# Reviewing a nanobody against a Paenibacillus beta-lactamase-related protein

A tyrosine on a loop of the target, surrounded by side chains from the nanobody's CDR2, is the landmark of this site. The target is a beta-lactamase-related domain-containing protein from Paenibacillus, possibly just one domain of it.

Target sequence: MRYKDTQKALSDGHRQFIFTASPGEPVNVLAWGPSWVRFKDPYNTYPISTNMKMFSMLVEGIYTEKSPDASGQ

Starting nanobody: QVQLVESGGGLVQPGGSLRLSCAASGFTFSSYSMIWVRQAPGKGPEWIAYIYINGYAVRDDSTKGRFTISRDNAKNTLYLQMTSLKPEDTALYYCARPSTGEPGAEYRGPGTQVTVSS

Every structure and outcome here comes from prediction, and no binding has been measured. Numbering runs sequentially along each chain, without an antibody scheme, and all mutations are in the binder.

The starting design is the first lead. Its CDR2 packs around that tyrosine, target Y43, while CDR2 and framework residues cover a target helix bearing K53, M54, M57 and L58. CDR1 meets target N44 through Y46, and the CDR3 backbone hydrogen-bonds to target strand residues R38 and S49.

## P98A

With P98A, predicted binding is essentially unchanged from the current lead. This CDR3 proline packs against target I48, which alanine only grazes. Binder Y52 gains a hydrogen bond to target D41, while binder I53 leaves target Y43. The proline ring appears dispensable.

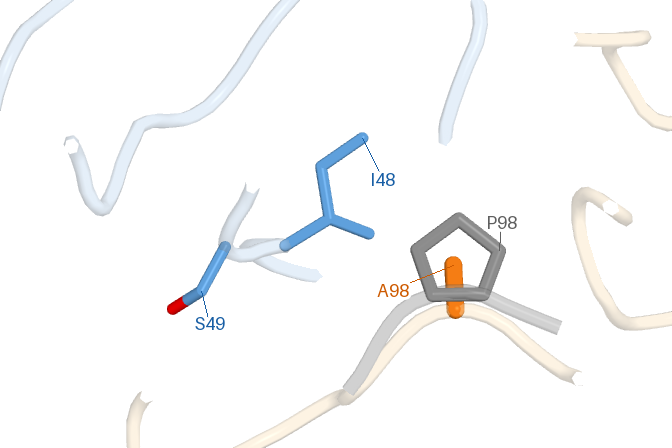
P98A near target I48 and S49, with the old side chain gray, the new one orange and target residues blue. The close-ups each come from a single predicted structure, whose polar contacts are dashed; the text goes by what most predictions agree on, which may be fewer bonds.

## Y50W

For Y50W, the computed result is parity with the current lead. Tryptophan keeps this CDR2 position against target I48, M54 and L58 and adds T50, but gives up the hydrogen bond to target N44. The salt bridge from binder D60 to target K53 also goes, as does binder P98's packing on I48. The larger ring's extra contact may offset these losses.

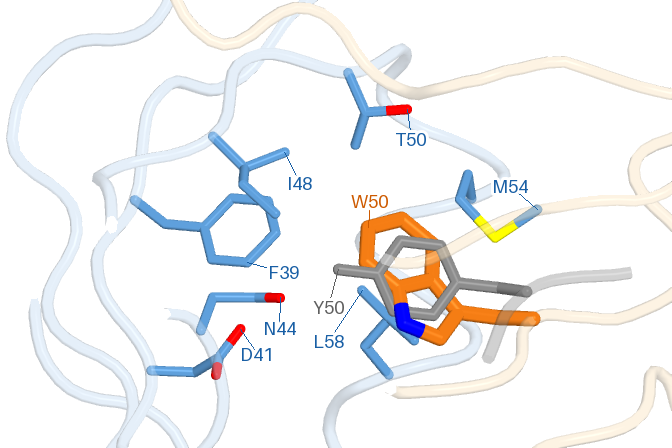
Y50W among target N44, I48, T50, M54 and L58.

## R59K

With R59K, the binder is predicted to hold the target about as firmly. Either positive side chain in CDR2 only brushes target M57, and binder Y52 loses its packing against target D41 at no evident cost.

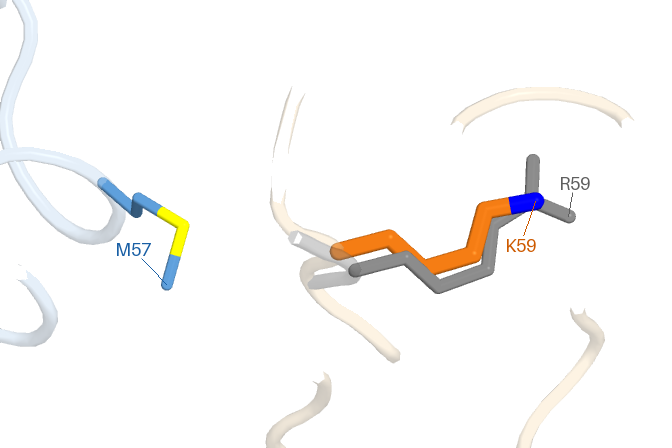
R59K beside target M57.

## G101A

I'd call G101A neutral for predicted binding. The CDR3 backbone keeps its hydrogen bond to target S49 and adds one to R38, while binder I53 comes off target Y43. There seems to be room for a methyl group.

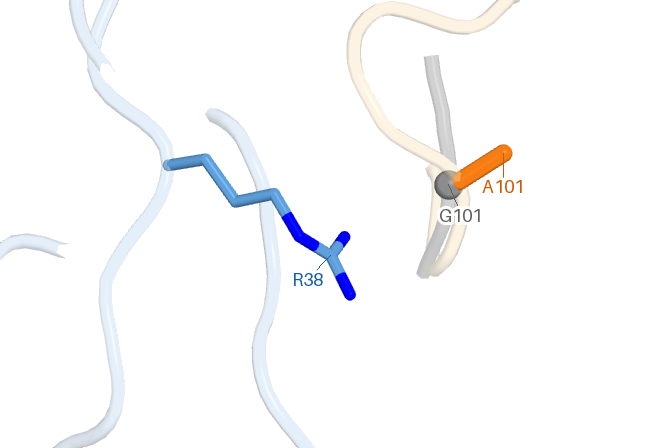
G101A beside target R38.

## P98T

The P98T mutant is modelled as performing on par with the current lead. Threonine preserves the packing against target I48 and adds a hydrogen bond to target Y46. Binder T100 also settles against Y46, and binder I53 loses target Y43, for no net advantage.

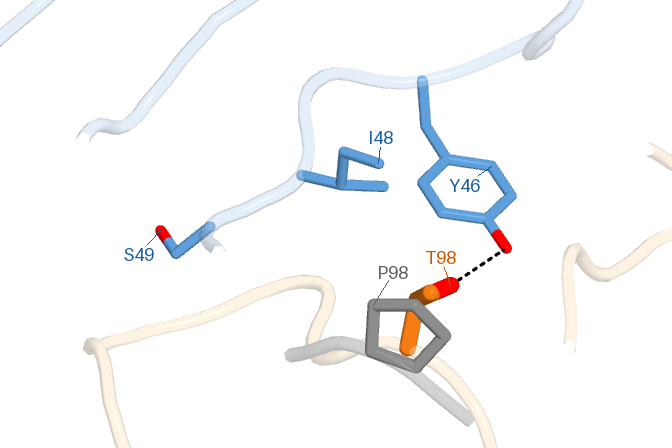
P98T with target Y46, I48 and S49.

## Y32L

Y32L leaves expected binding about where it is. Leucine packs against target Y46 as the CDR1 tyrosine does, suggesting that nonpolar bulk suffices. Binder G101 gains a backbone hydrogen bond to target R38, while binder Y52 and I53 lose their packing on target D41 and Y43, respectively.

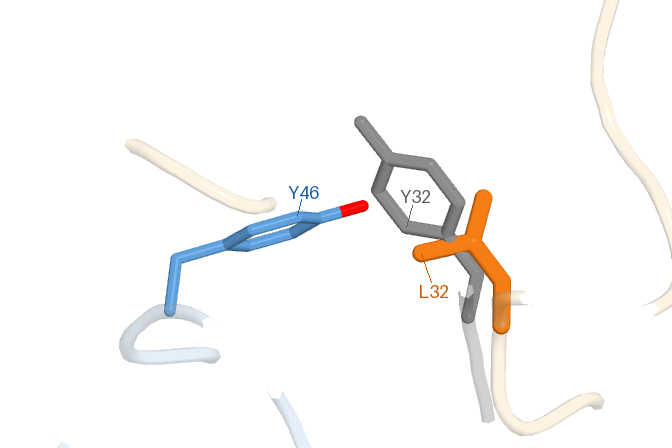
Y32L beside target Y46.

## Y50R

For Y50R, the prediction is a loss relative to the current lead. Tyrosine hydrogen-bonds to target N44 and covers I48, M54 and L58, whereas the arginine mutant cannot be placed reliably. Burying a charge against that greasy patch is a plausible cause.

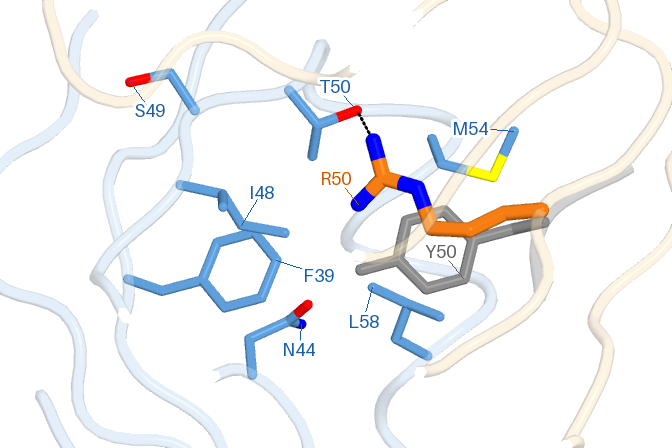
Y50R with target N44, I48, M54 and L58.

## Y56E

With Y56E, the modelled grip on the target is about as firm as before. The CDR2 tyrosine lies against target A21 and Y43, and glutamate retains only Y43. Binder Y52 also stops packing on target D41, and binder I53 on target Y43, so this edge of the interface seems forgiving.

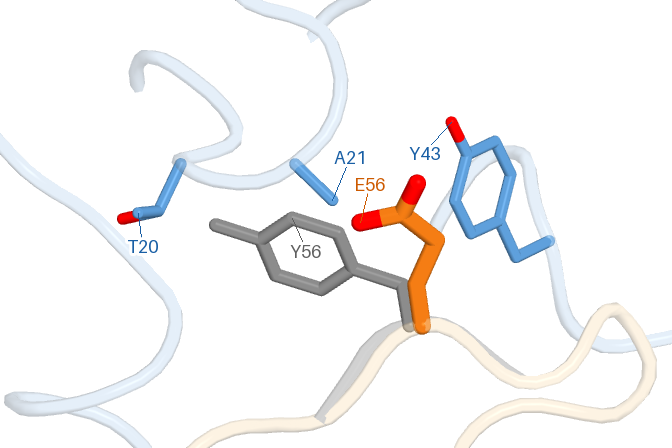
Y56E near target T20, A21 and Y43.

## Y50P

I'd call Y50P a loser for predicted binding. No dependable pose emerges to compare with tyrosine's contacts. Proline probably leaves the target's nonpolar patch uncovered and may distort the binder's backbone. Of the residues tried here, only the aromatic ones hold up.

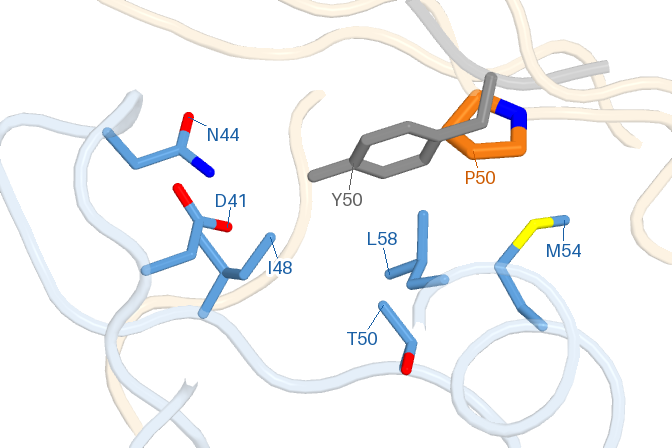
Y50P with target N44, I48, M54 and L58.

## P103Y

The P103Y mutant is expected to perform about as well as the current lead. The CDR3 proline rests on target W36, while tyrosine finds no lasting contact. Binder Y52 gains a hydrogen bond to target D41, which may compensate.

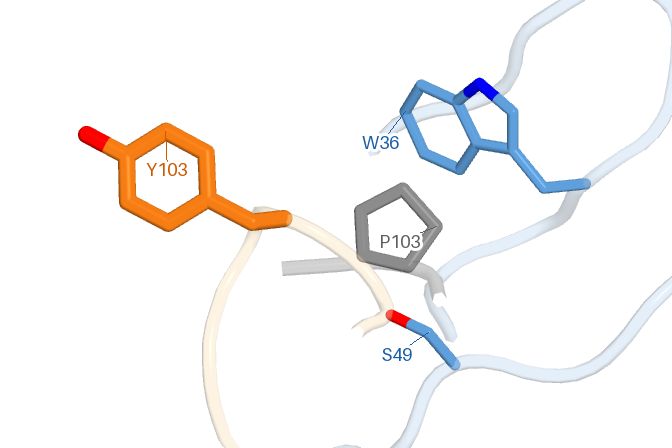
P103Y near target W36 and S49.

## E102P

With E102P, predicted binding improves, and this mutant replaces the starting design as the current lead. Both residues merely skim target S49, so contacts do not explain the gain. Proline restricts backbone motion and may steady CDR3 in the shape its neighbours need for hydrogen bonding.

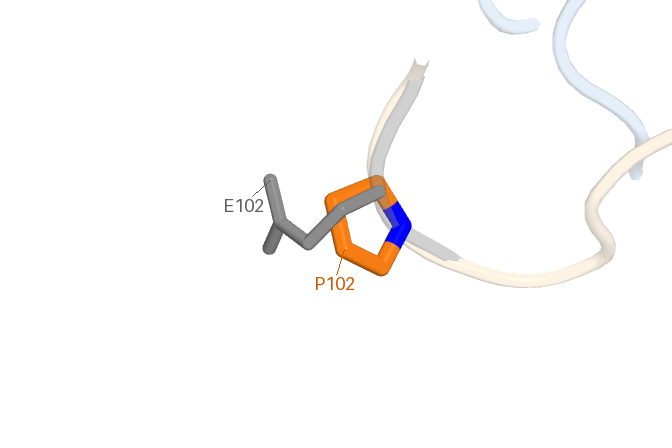
E102P, with no target residue close enough to be drawn.

## S31R

For S31R, made on top of E102P, computed binding is level with the current lead. The CDR1 serine now makes only glancing contact with target T45 and Y46, and arginine just brushes Y46. The added charge finds no evident partner.

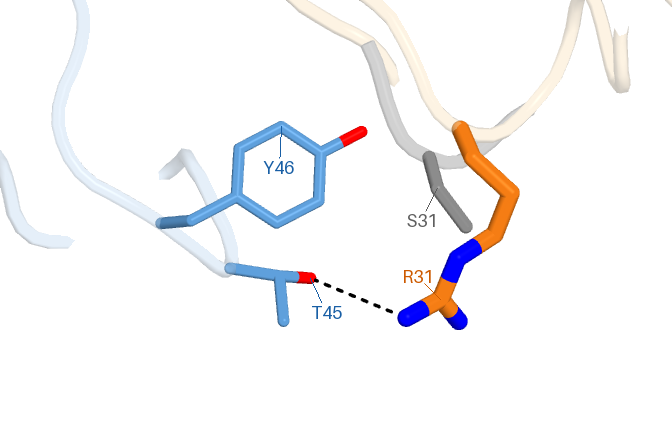
S31R near target T45 and Y46.

## N54D

With N54D, the binder is predicted to hold the target less firmly. The CDR2 asparagine packs against target Y43, but aspartate hardly reaches it. Since the two are similar in size, the likely problem is charge: a carboxylate is costly to strip of water against an aromatic ring.

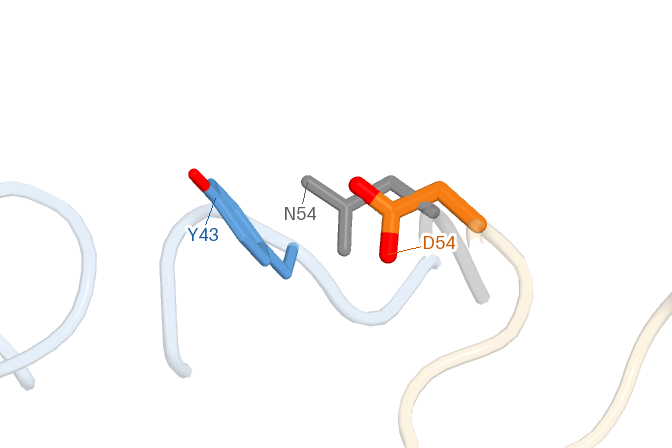
N54D beside target Y43.

## S33D

I'd call S33D a winner for predicted binding, and it joins E102P in the current lead. Aspartate, like serine, hydrogen-bonds from CDR1 to target N44. Binder S31 gains a backbone hydrogen bond to target Y46 and binder Y52 gains a hydrogen bond to target D41, while binder Y50 loses its bond to N44. The benefit may come from this rearranged polar network.

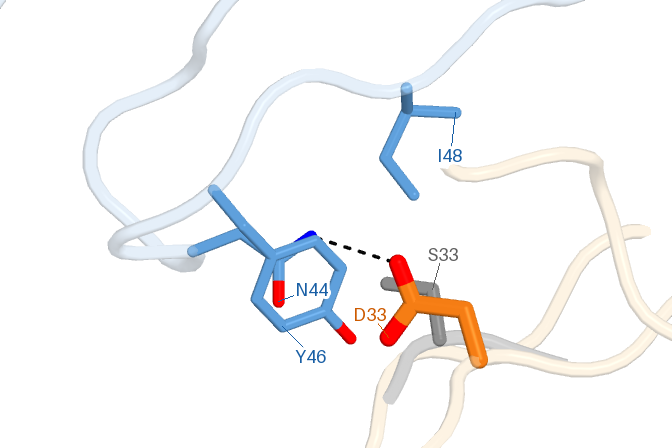
S33D with target N44, Y46 and I48.

## P103G

The P103G mutant performs worse than the current lead in the prediction. Packing against target W36 dwindles to a light touch. Binder P98 regains target I48, but binder S31 loses its bond to target Y46 and binder D60 its salt bridge to target K53. Tyrosine gives up W36 without penalty on the starting design, so glycine's flexibility may matter more than that contact.

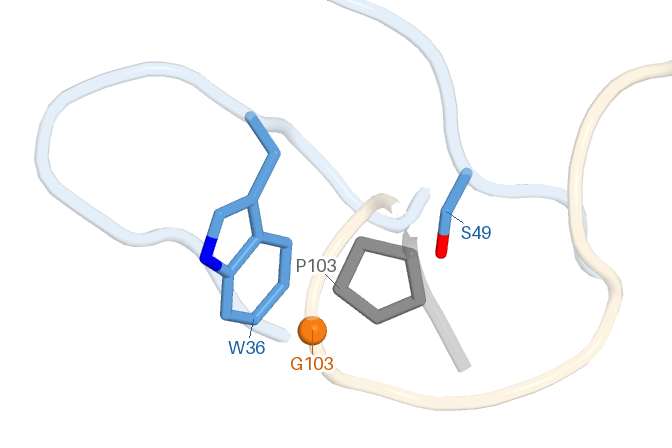
P103G near target W36 and S49.

## T100F

With T100F, predicted binding deteriorates sharply. This CDR3 threonine packs against target Y46 and makes a backbone hydrogen bond to target R38. The mutant has no trustworthy pose, but a phenyl ring may be too bulky to let CDR3 lie against the target's strands.

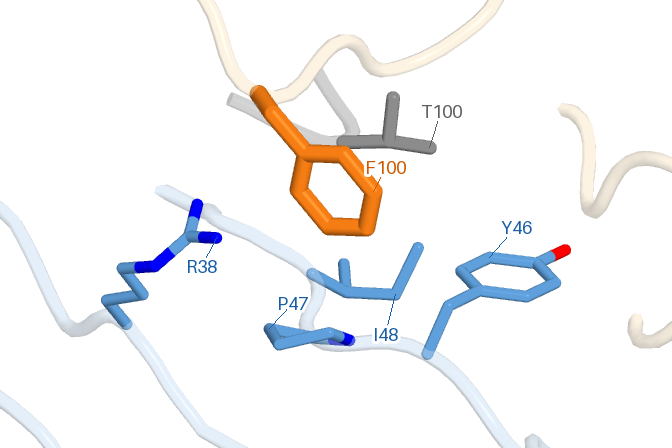
T100F laid onto the earlier design's pose, with target R38, Y46, P47 and I48.

## R59V

For R59V, the computed result is a gain over the current lead, and the mutation is kept. Valine, like arginine, only grazes target M57. Binder P98 regains target I48 and binder S31 loses its backbone bond to target Y46, shifts that offer no clear explanation. Given that lysine is neutral in effect on the starting design, removing a long, positive side chain may be what helps.

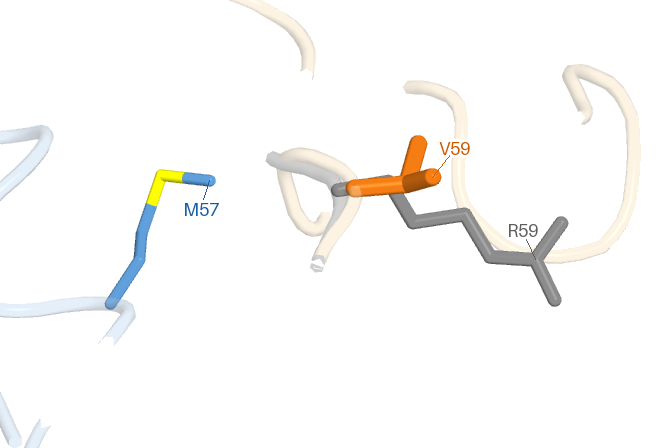
R59V beside target M57.

## The final design: S33D/R59V/E102P

The best design overall carries S33D/R59V/E102P. It is predicted to bind far better than the start, with moderate confidence in the modelled interface.

Final nanobody: QVQLVESGGGLVQPGGSLRLSCAASGFTFSSYDMIWVRQAPGKGPEWIAYIYINGYAVVDDSTKGRFTISRDNAKNTLYLQMTSLKPEDTALYYCARPSTGPPGAEYRGPGTQVTVSS

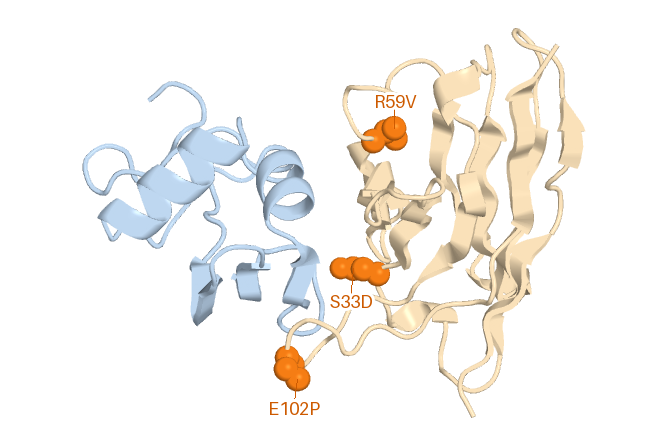
The whole final complex, with the target pale blue, the binder pale orange and the S33D/R59V/E102P side chains as orange spheres.

## What this target wants

The predictions favor nonpolar cover for the target helix, supplied by binder W47, Y50 and V58, with binder D60 pairing with target K53. Position 50 does best with an aromatic ring. Around target Y43, binder Y52, N54 and Y56 provide the packing, and Y52 also hydrogen-bonds to target D41. The roles of binder W47, Y52, V58 and D60 rest on modelled contacts alone, as none is mutated.

Binder S99 through G101 supply backbone hydrogen bonds to target R38 and S49, and the predictions favor a compact threonine at 100 and proline at 102. They also favor aspartate at binder 33 and valine at 59. None of the retained mutations is among the final model's main contacts, so they may work by supporting their neighbours. Binder positions 31, 32, 56, 98 and 101 tolerate the substitutions tried, without benefit.

On the binder, the predictions argue against arginine or proline at 50, a negative charge at 54, glycine at 103 and, most strongly, a bulky ring at 100.